Mutating a nanobody against a fungal TUDOR domain protein

The target was the hypervirulence associated protein TUDOR domain-containing protein from leotiomyceta.

Target sequence, possibly a single domain of the protein: MSEIIKDKDGQPIQEGDDVFTPIRGGKHQGEVEKIVTTQEEAKAENVKNPPKVLFTDQHGHGVSHNPETLRHVDK

Starting nanobody (VHH), numbered sequentially along the chain: EVQLVESGGGLVQPGRSLTLSCAASGSISENIPMGWYRQAPGKQRELVAAIRKSRTKYADSVKGRFTISRDNAKNSIYLQMNSLRPEDTALYYCARTSFSGGGGFYWGQGTQVTVSS

All structures and effects on binding were computed by a predictive model, and none was measured.

The first step put F99K into the binder, and predicted affinity fell sharply. Phe99, in the CDR3 loop, had rested against the target's Glu33, Leu54, Phe55 and Gly62, a partly nonpolar patch of strand residues. With lysine there, the nanobody could not be placed reliably on the target. A flexible, charged chain was probably a poor substitute for a flat ring, even with a glutamate nearby. The starting design remained the running best.

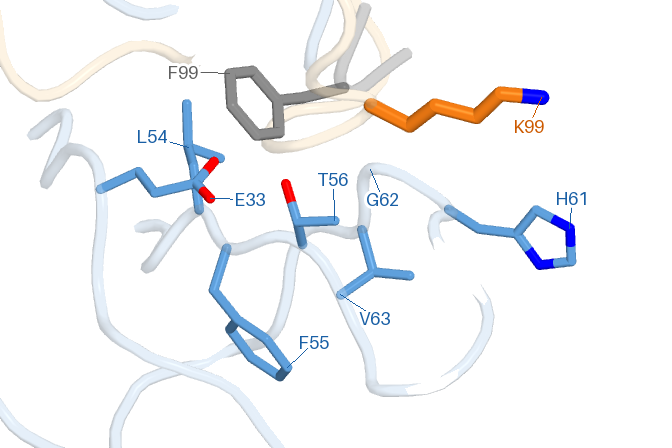
F99K overlaid on the earlier pose, with the old side chain in gray, the new one in orange and target residues, including Glu33, Leu54, Phe55 and Gly62, in blue. These views use one predicted model apiece and draw its polar contacts as dashes; the description keeps to bonds found in a majority of the models.

For R96S, also in CDR3, the direction of predicted binding was steeply downward. Arg96 had formed a salt bridge with Glu45, on a helix of the target. Serine is short and neutral and cannot form such a pair, which may explain why the variant had no dependable binding mode. Arginine was retained.

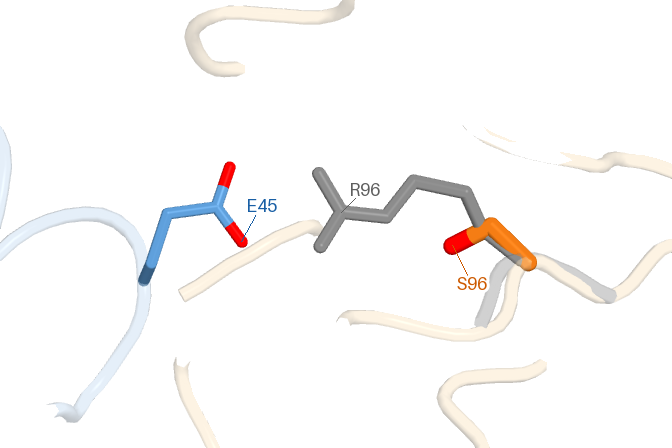
R96S overlaid on the earlier pose, beside the target's Glu45.

F99H was a probable wash in the predictions. Like phenylalanine, histidine lay against the target's Leu54, Phe55 and Gly62, and it also reached Val63 and made a hydrogen bond to Glu33. The site thus appeared to accept a polar aromatic ring, with the new bond perhaps making up for a smaller nonpolar surface. The running best kept Phe99.

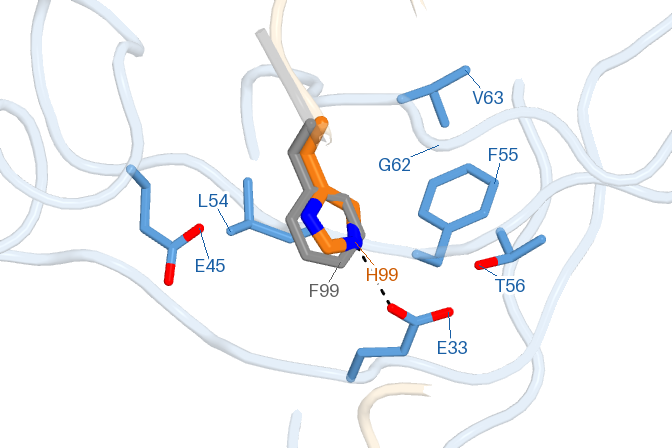
F99H among the target's Glu33, Leu54, Phe55, Gly62 and Val63.

Binding was next examined for the S98E variant, and the computed result was a loss relative to the running best. Ser98 of CDR3 had only grazed the target's Gly62, and the variant gave no trustworthy complex. So slight a contact did not explain the loss, although a larger, negative side chain may have been unwelcome on a surface rich in glutamates. The mutation was dropped.

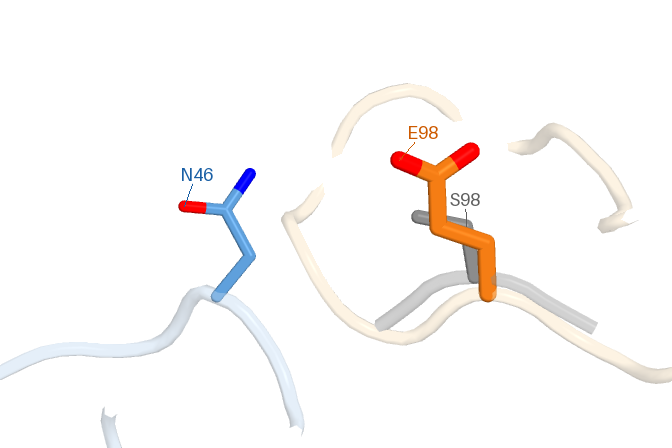
S98E shown with the target's Asn46.

In the next step, R96N greatly lowered predicted binding. Asparagine can form hydrogen bonds, but it lacks the charge and reach with which Arg96 had paired with the target's Glu45, and the model found no convincing arrangement of the two proteins. Together with the serine result, this suggested that polarity alone was insufficient at position 96. The starting design still stood.

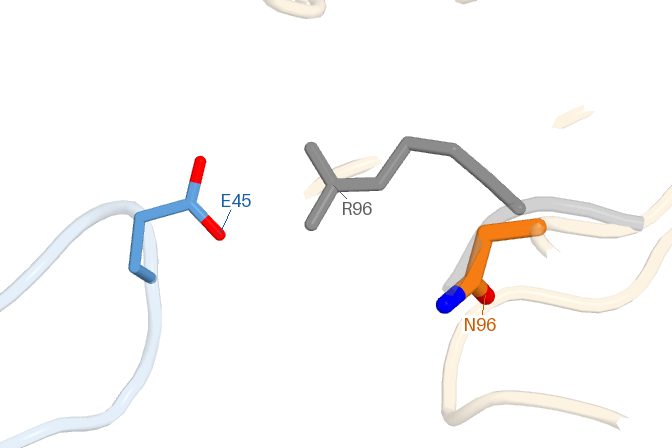
R96N overlaid on the earlier pose, with the target's Glu45.

When N31R was introduced into CDR1, predicted affinity rose. Asn31 had made a hydrogen bond to the target's Glu15 and leaned on Glu33. Arginine lay along Glu15, Gly16 and Glu33 and formed a salt bridge with Glu15. A long, positive side chain plausibly suited this acidic region better than a short, neutral amide. The N31R design became the running best.

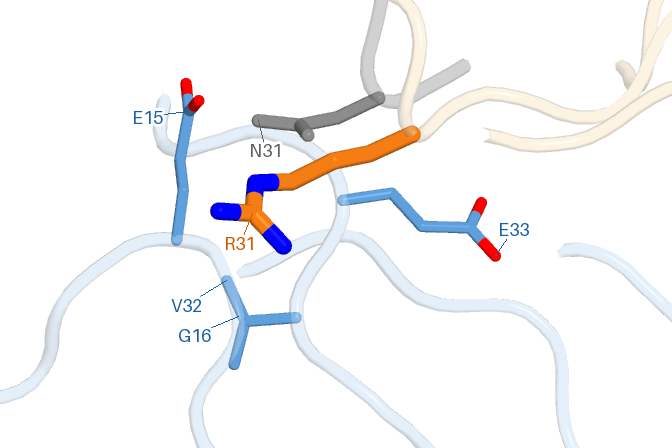
N31R beside the target's Glu15, Gly16, Val32 and Glu33.

With T97H added to that design, computed binding moved downward. Thr97 of CDR3 had been in only marginal contact with the target's Thr56 and Gly62. The histidine variant could not be positioned with confidence, so the cause was uncertain, although a rigid ring may have fitted badly where the small threonine had been. Threonine stayed.

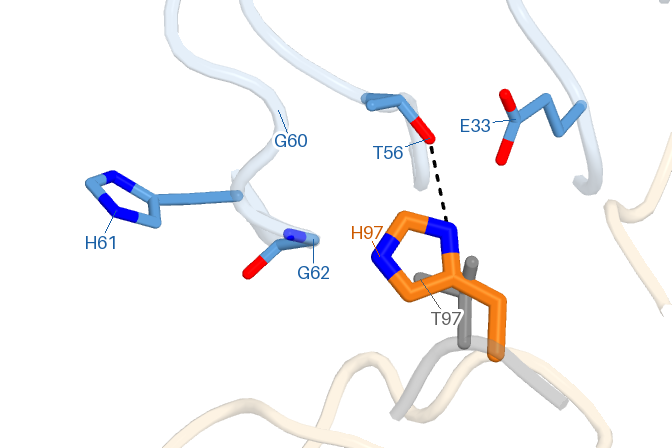
T97H near the target's Thr56, Gly60, His61 and Gly62.

Y106W, in CDR3, was predicted to be a severe impairment. Tyr106 had formed a hydrogen bond to the backbone of the target's Glu45, and no reliable complex emerged with tryptophan. Tryptophan is also aromatic, but it is bulkier and has no hydroxyl, and either difference could have been responsible. The running best kept its tyrosine.

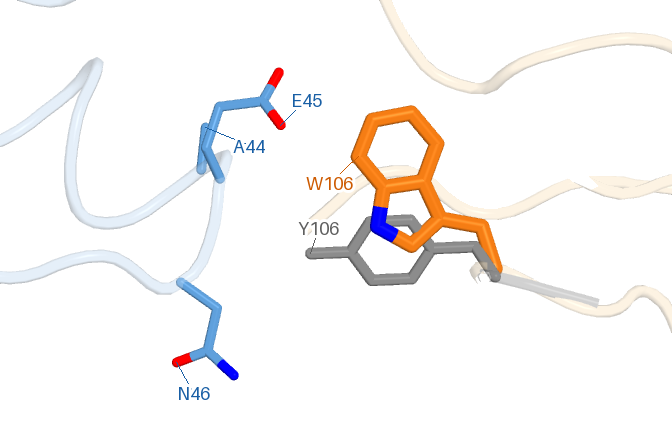
Y106W overlaid on the earlier pose, near the target's Ala44, Glu45 and Asn46.

Examination of the I32E variant showed a large loss of predicted binding relative to the running best. Ile32 of CDR1 had nestled against the target's Lys34, whereas the variant's position on the target was unresolved. Glutamate might seem a natural partner for lysine, but much of a lysine side chain is hydrocarbon. The mutation probably gave up a nonpolar contact while bringing negative charge close to the target's Glu33, and it was not kept.

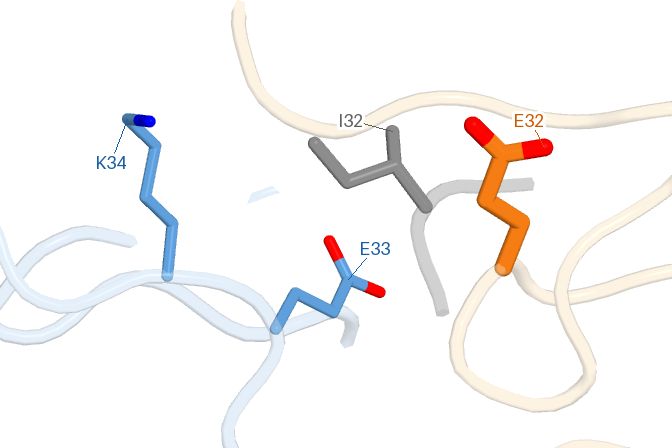
I32E next to the target's Glu33 and Lys34.

Back in CDR3, F99T strongly reduced modelled binding. In the running best, Phe99 covered the target's Glu33, Leu54, Phe55, Gly62 and Val63. With threonine, the model settled on no credible binding mode. A small, branched side chain presumably could not span the patch as phenylalanine and histidine had done, and the ring stayed.

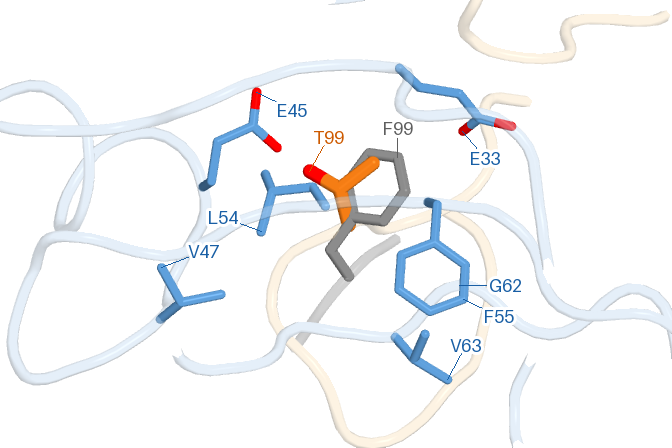
F99T overlaid on the earlier pose, among the target's Glu33, Leu54, Phe55, Gly62 and Val63.

When T97E was put into the binder, predicted affinity fell. Where threonine had merely brushed the target's Thr56 and Gly62, glutamate pressed against both and formed hydrogen bonds to Thr56 and the Gly62 backbone. However, it also sat near the like charge of the target's Glu33. Elsewhere, the binder's Lys53 lost a salt bridge with the target's Glu31, and Tyr106 lost its bond to the Glu45 backbone. Repulsion and these more distant losses apparently outweighed the local gains, and the mutation was set aside.

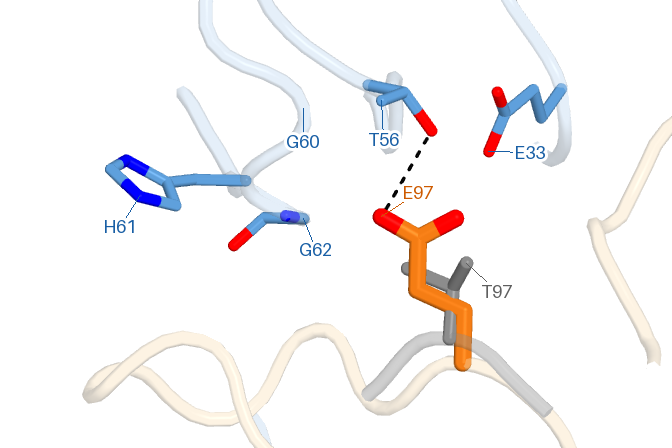
T97E with the target's Glu33, Thr56, Gly60, His61 and Gly62.

For the double mutation T97R/S100G, the direction of predicted binding was upward. In place of threonine's glancing contacts, Arg97 made hydrogen bonds to the target's Thr56 and the backbone of Gly60, and lay against His61 and Gly62. Further along CDR3, Ser100 had rested on the target's Asn46, whereas Gly100 only skimmed Glu45, Asn46 and Val47. The binder's Gly103 also gained a hydrogen bond from its backbone to that of the target's Gly62.

Arginine may have engaged this strand without the repulsion that glutamate brought, and glycine may have let the loop settle closer. Neither mutation was tried alone, so the credit could not be divided. Both joined N31R in the new running best.

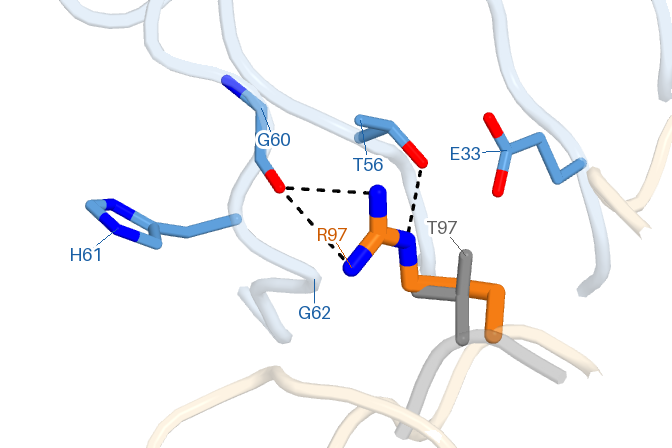
T97R alongside the target's Thr56, Gly60, His61 and Gly62.

F99T, tried again on this new background, was a major impairment by prediction. Phe99 had still been seated on the target's Glu33, Leu54, Phe55 and Gly62, and threonine once more left the complex without a dependable structure. The new contacts nearby had evidently not made the ring dispensable, and the running best was unchanged.

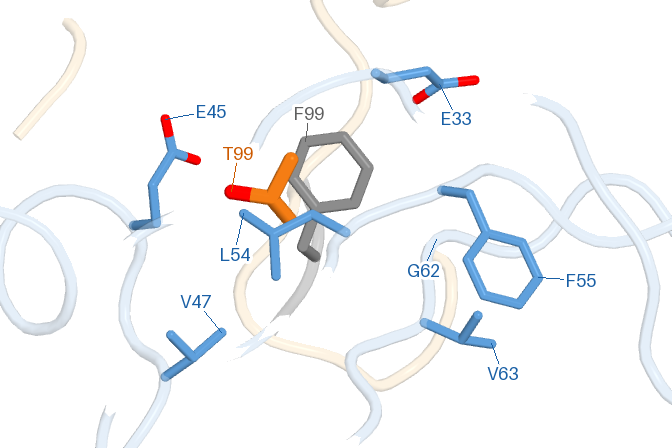
F99T overlaid on the earlier pose, with the target's Glu33, Leu54, Phe55 and Gly62.

Binding was then computed for K53R, in CDR2, and the result was approximate parity with the running best. In this design Lys53 made only faint contact with the target's Glu31, and arginine did the same. Exchanging one positive side chain for another at a loosely engaged position seemed to matter little, and lysine was kept.

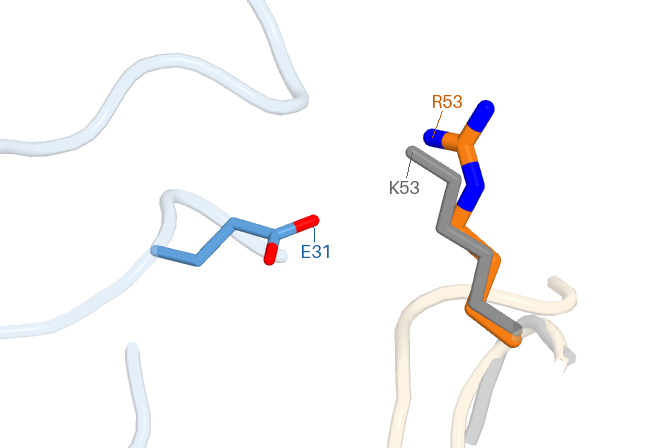
K53R near the target's Glu31.

In the following step, F99Y raised predicted binding. Tyrosine preserved the ring's contacts with the target's Glu33, Leu54, Phe55 and Gly62 and added a hydrogen bond to Glu33. It appeared to combine the broad aromatic face of phenylalanine with the polar interaction seen for histidine, a good match for a nonpolar patch bordered by a carboxylate. F99Y was carried forward with N31R/T97R/S100G.

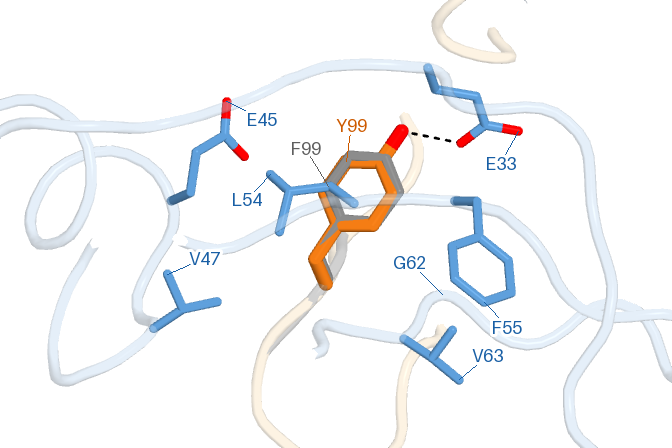
F99Y among the target's Glu33, Leu54, Phe55, Gly62 and Val63.

When R96K was made in that design, expected affinity declined. Arg96 had paired with the target's Glu45 despite lying near the positive Lys34. Lysine kept the salt bridge, and the binder's Tyr99 gained a contact with the target's Val63, so the contacts did not explain the decline. The loss was milder than those seen earlier with serine and asparagine, suggesting that charge mattered most and that arginine's broad guanidinium group added something further. Arg96 stayed.

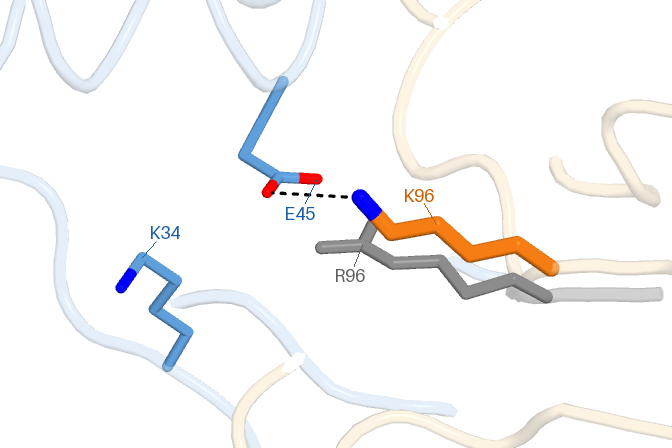
R96K with the target's Lys34 and Glu45.

For P33N, in CDR1, the computed trend in binding was downward. The binder's Pro33 had sat against the target's Glu33, whereas asparagine lost that contact and scarcely reached the target's Thr56. Proline also restricts the backbone, so its removal may have loosened the loop carrying Arg31 and Ile32. The mutation was not adopted.

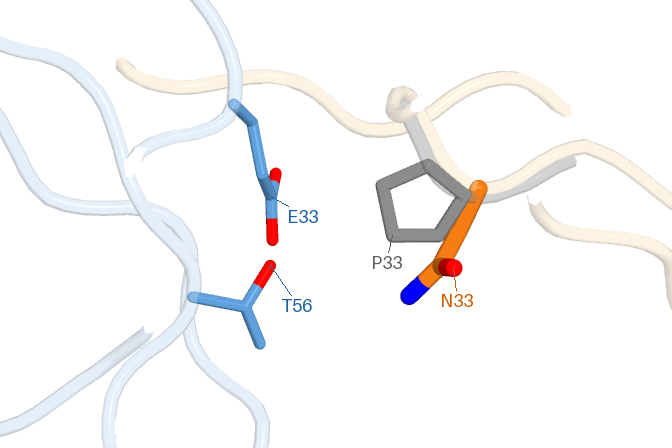
P33N shown with the target's Glu33 and Thr56.

R31K/G103R was, by prediction, a probable impairment. In the running best, the binder's Arg31 now formed its salt bridge with the target's Glu31. Lysine still lay along Glu15, Gly16 and Glu33 but lacked that bridge. In CDR3, Arg103 exchanged glycine's backbone bond with the target's Gly62 for a hydrogen bond to the His59 backbone and a contact with His61.

Elsewhere, the binder's Ile32 and Tyr99 gained contacts with the target's Glu33 and Val63, respectively, and Lys53 formed a salt bridge with the target's Glu31. These gains apparently did not repay the losses, although neither mutation could be blamed individually. Both were discarded.

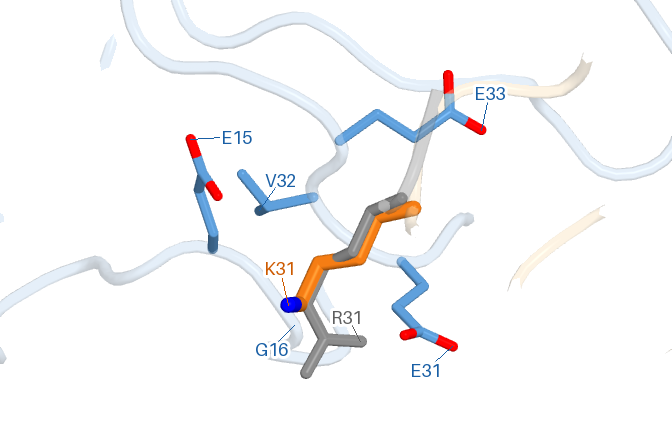
R31K beside the target's Glu15, Gly16, Glu31 and Glu33.

The best design overall carried N31R/T97R/F99Y/S100G. It was predicted to bind far better than the starting nanobody, and its interface was modelled with confidence.

Final sequence: EVQLVESGGGLVQPGRSLTLSCAASGSISERIPMGWYRQAPGKQRELVAAIRKSRTKYADSVKGRFTISRDNAKNSIYLQMNSLRPEDTALYYCARRSYGGGGGFYWGQGTQVTVSS

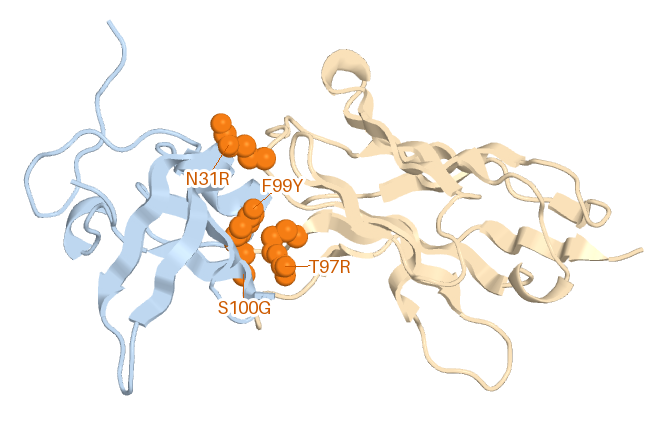
The whole final complex, with the target in pale blue, the binder in pale orange and the side chains that differ from the start as orange spheres.

Taken together, the predictions favored a binder that set an aromatic ring on the target's Leu54, Phe55 and Gly62 and met the surrounding glutamates with positive charge. Tyrosine did best at binder position 99, where it also bonded to the target's Glu33, and phenylalanine and histidine were serviceable. Arginine was preferred at position 96, opposite Glu45, and at position 31, near the target's Glu15 and Glu31. In the final model, Arg52 and Arg55 of CDR2 also paired with Glu31. Arg97 and Gly100 were favored as a pair, in a design that linked CDR3 to the target's Thr56, Gly60 and Gly62 by hydrogen bonds, including one from the backbone of Gly103. The binder's Ile32, Pro33 and Tyr106 each outperformed the single replacement tried.

The predictions disfavored losing the ring at position 99, shortening or neutralizing the side chain at 96, placing histidine at 97, and introducing glutamate at 32, 97 or 98 against this acidic surface. Added contacts did not guarantee better predicted binding, particularly when they came with a nearby like charge or at the cost of existing salt bridges and backbone hydrogen bonds.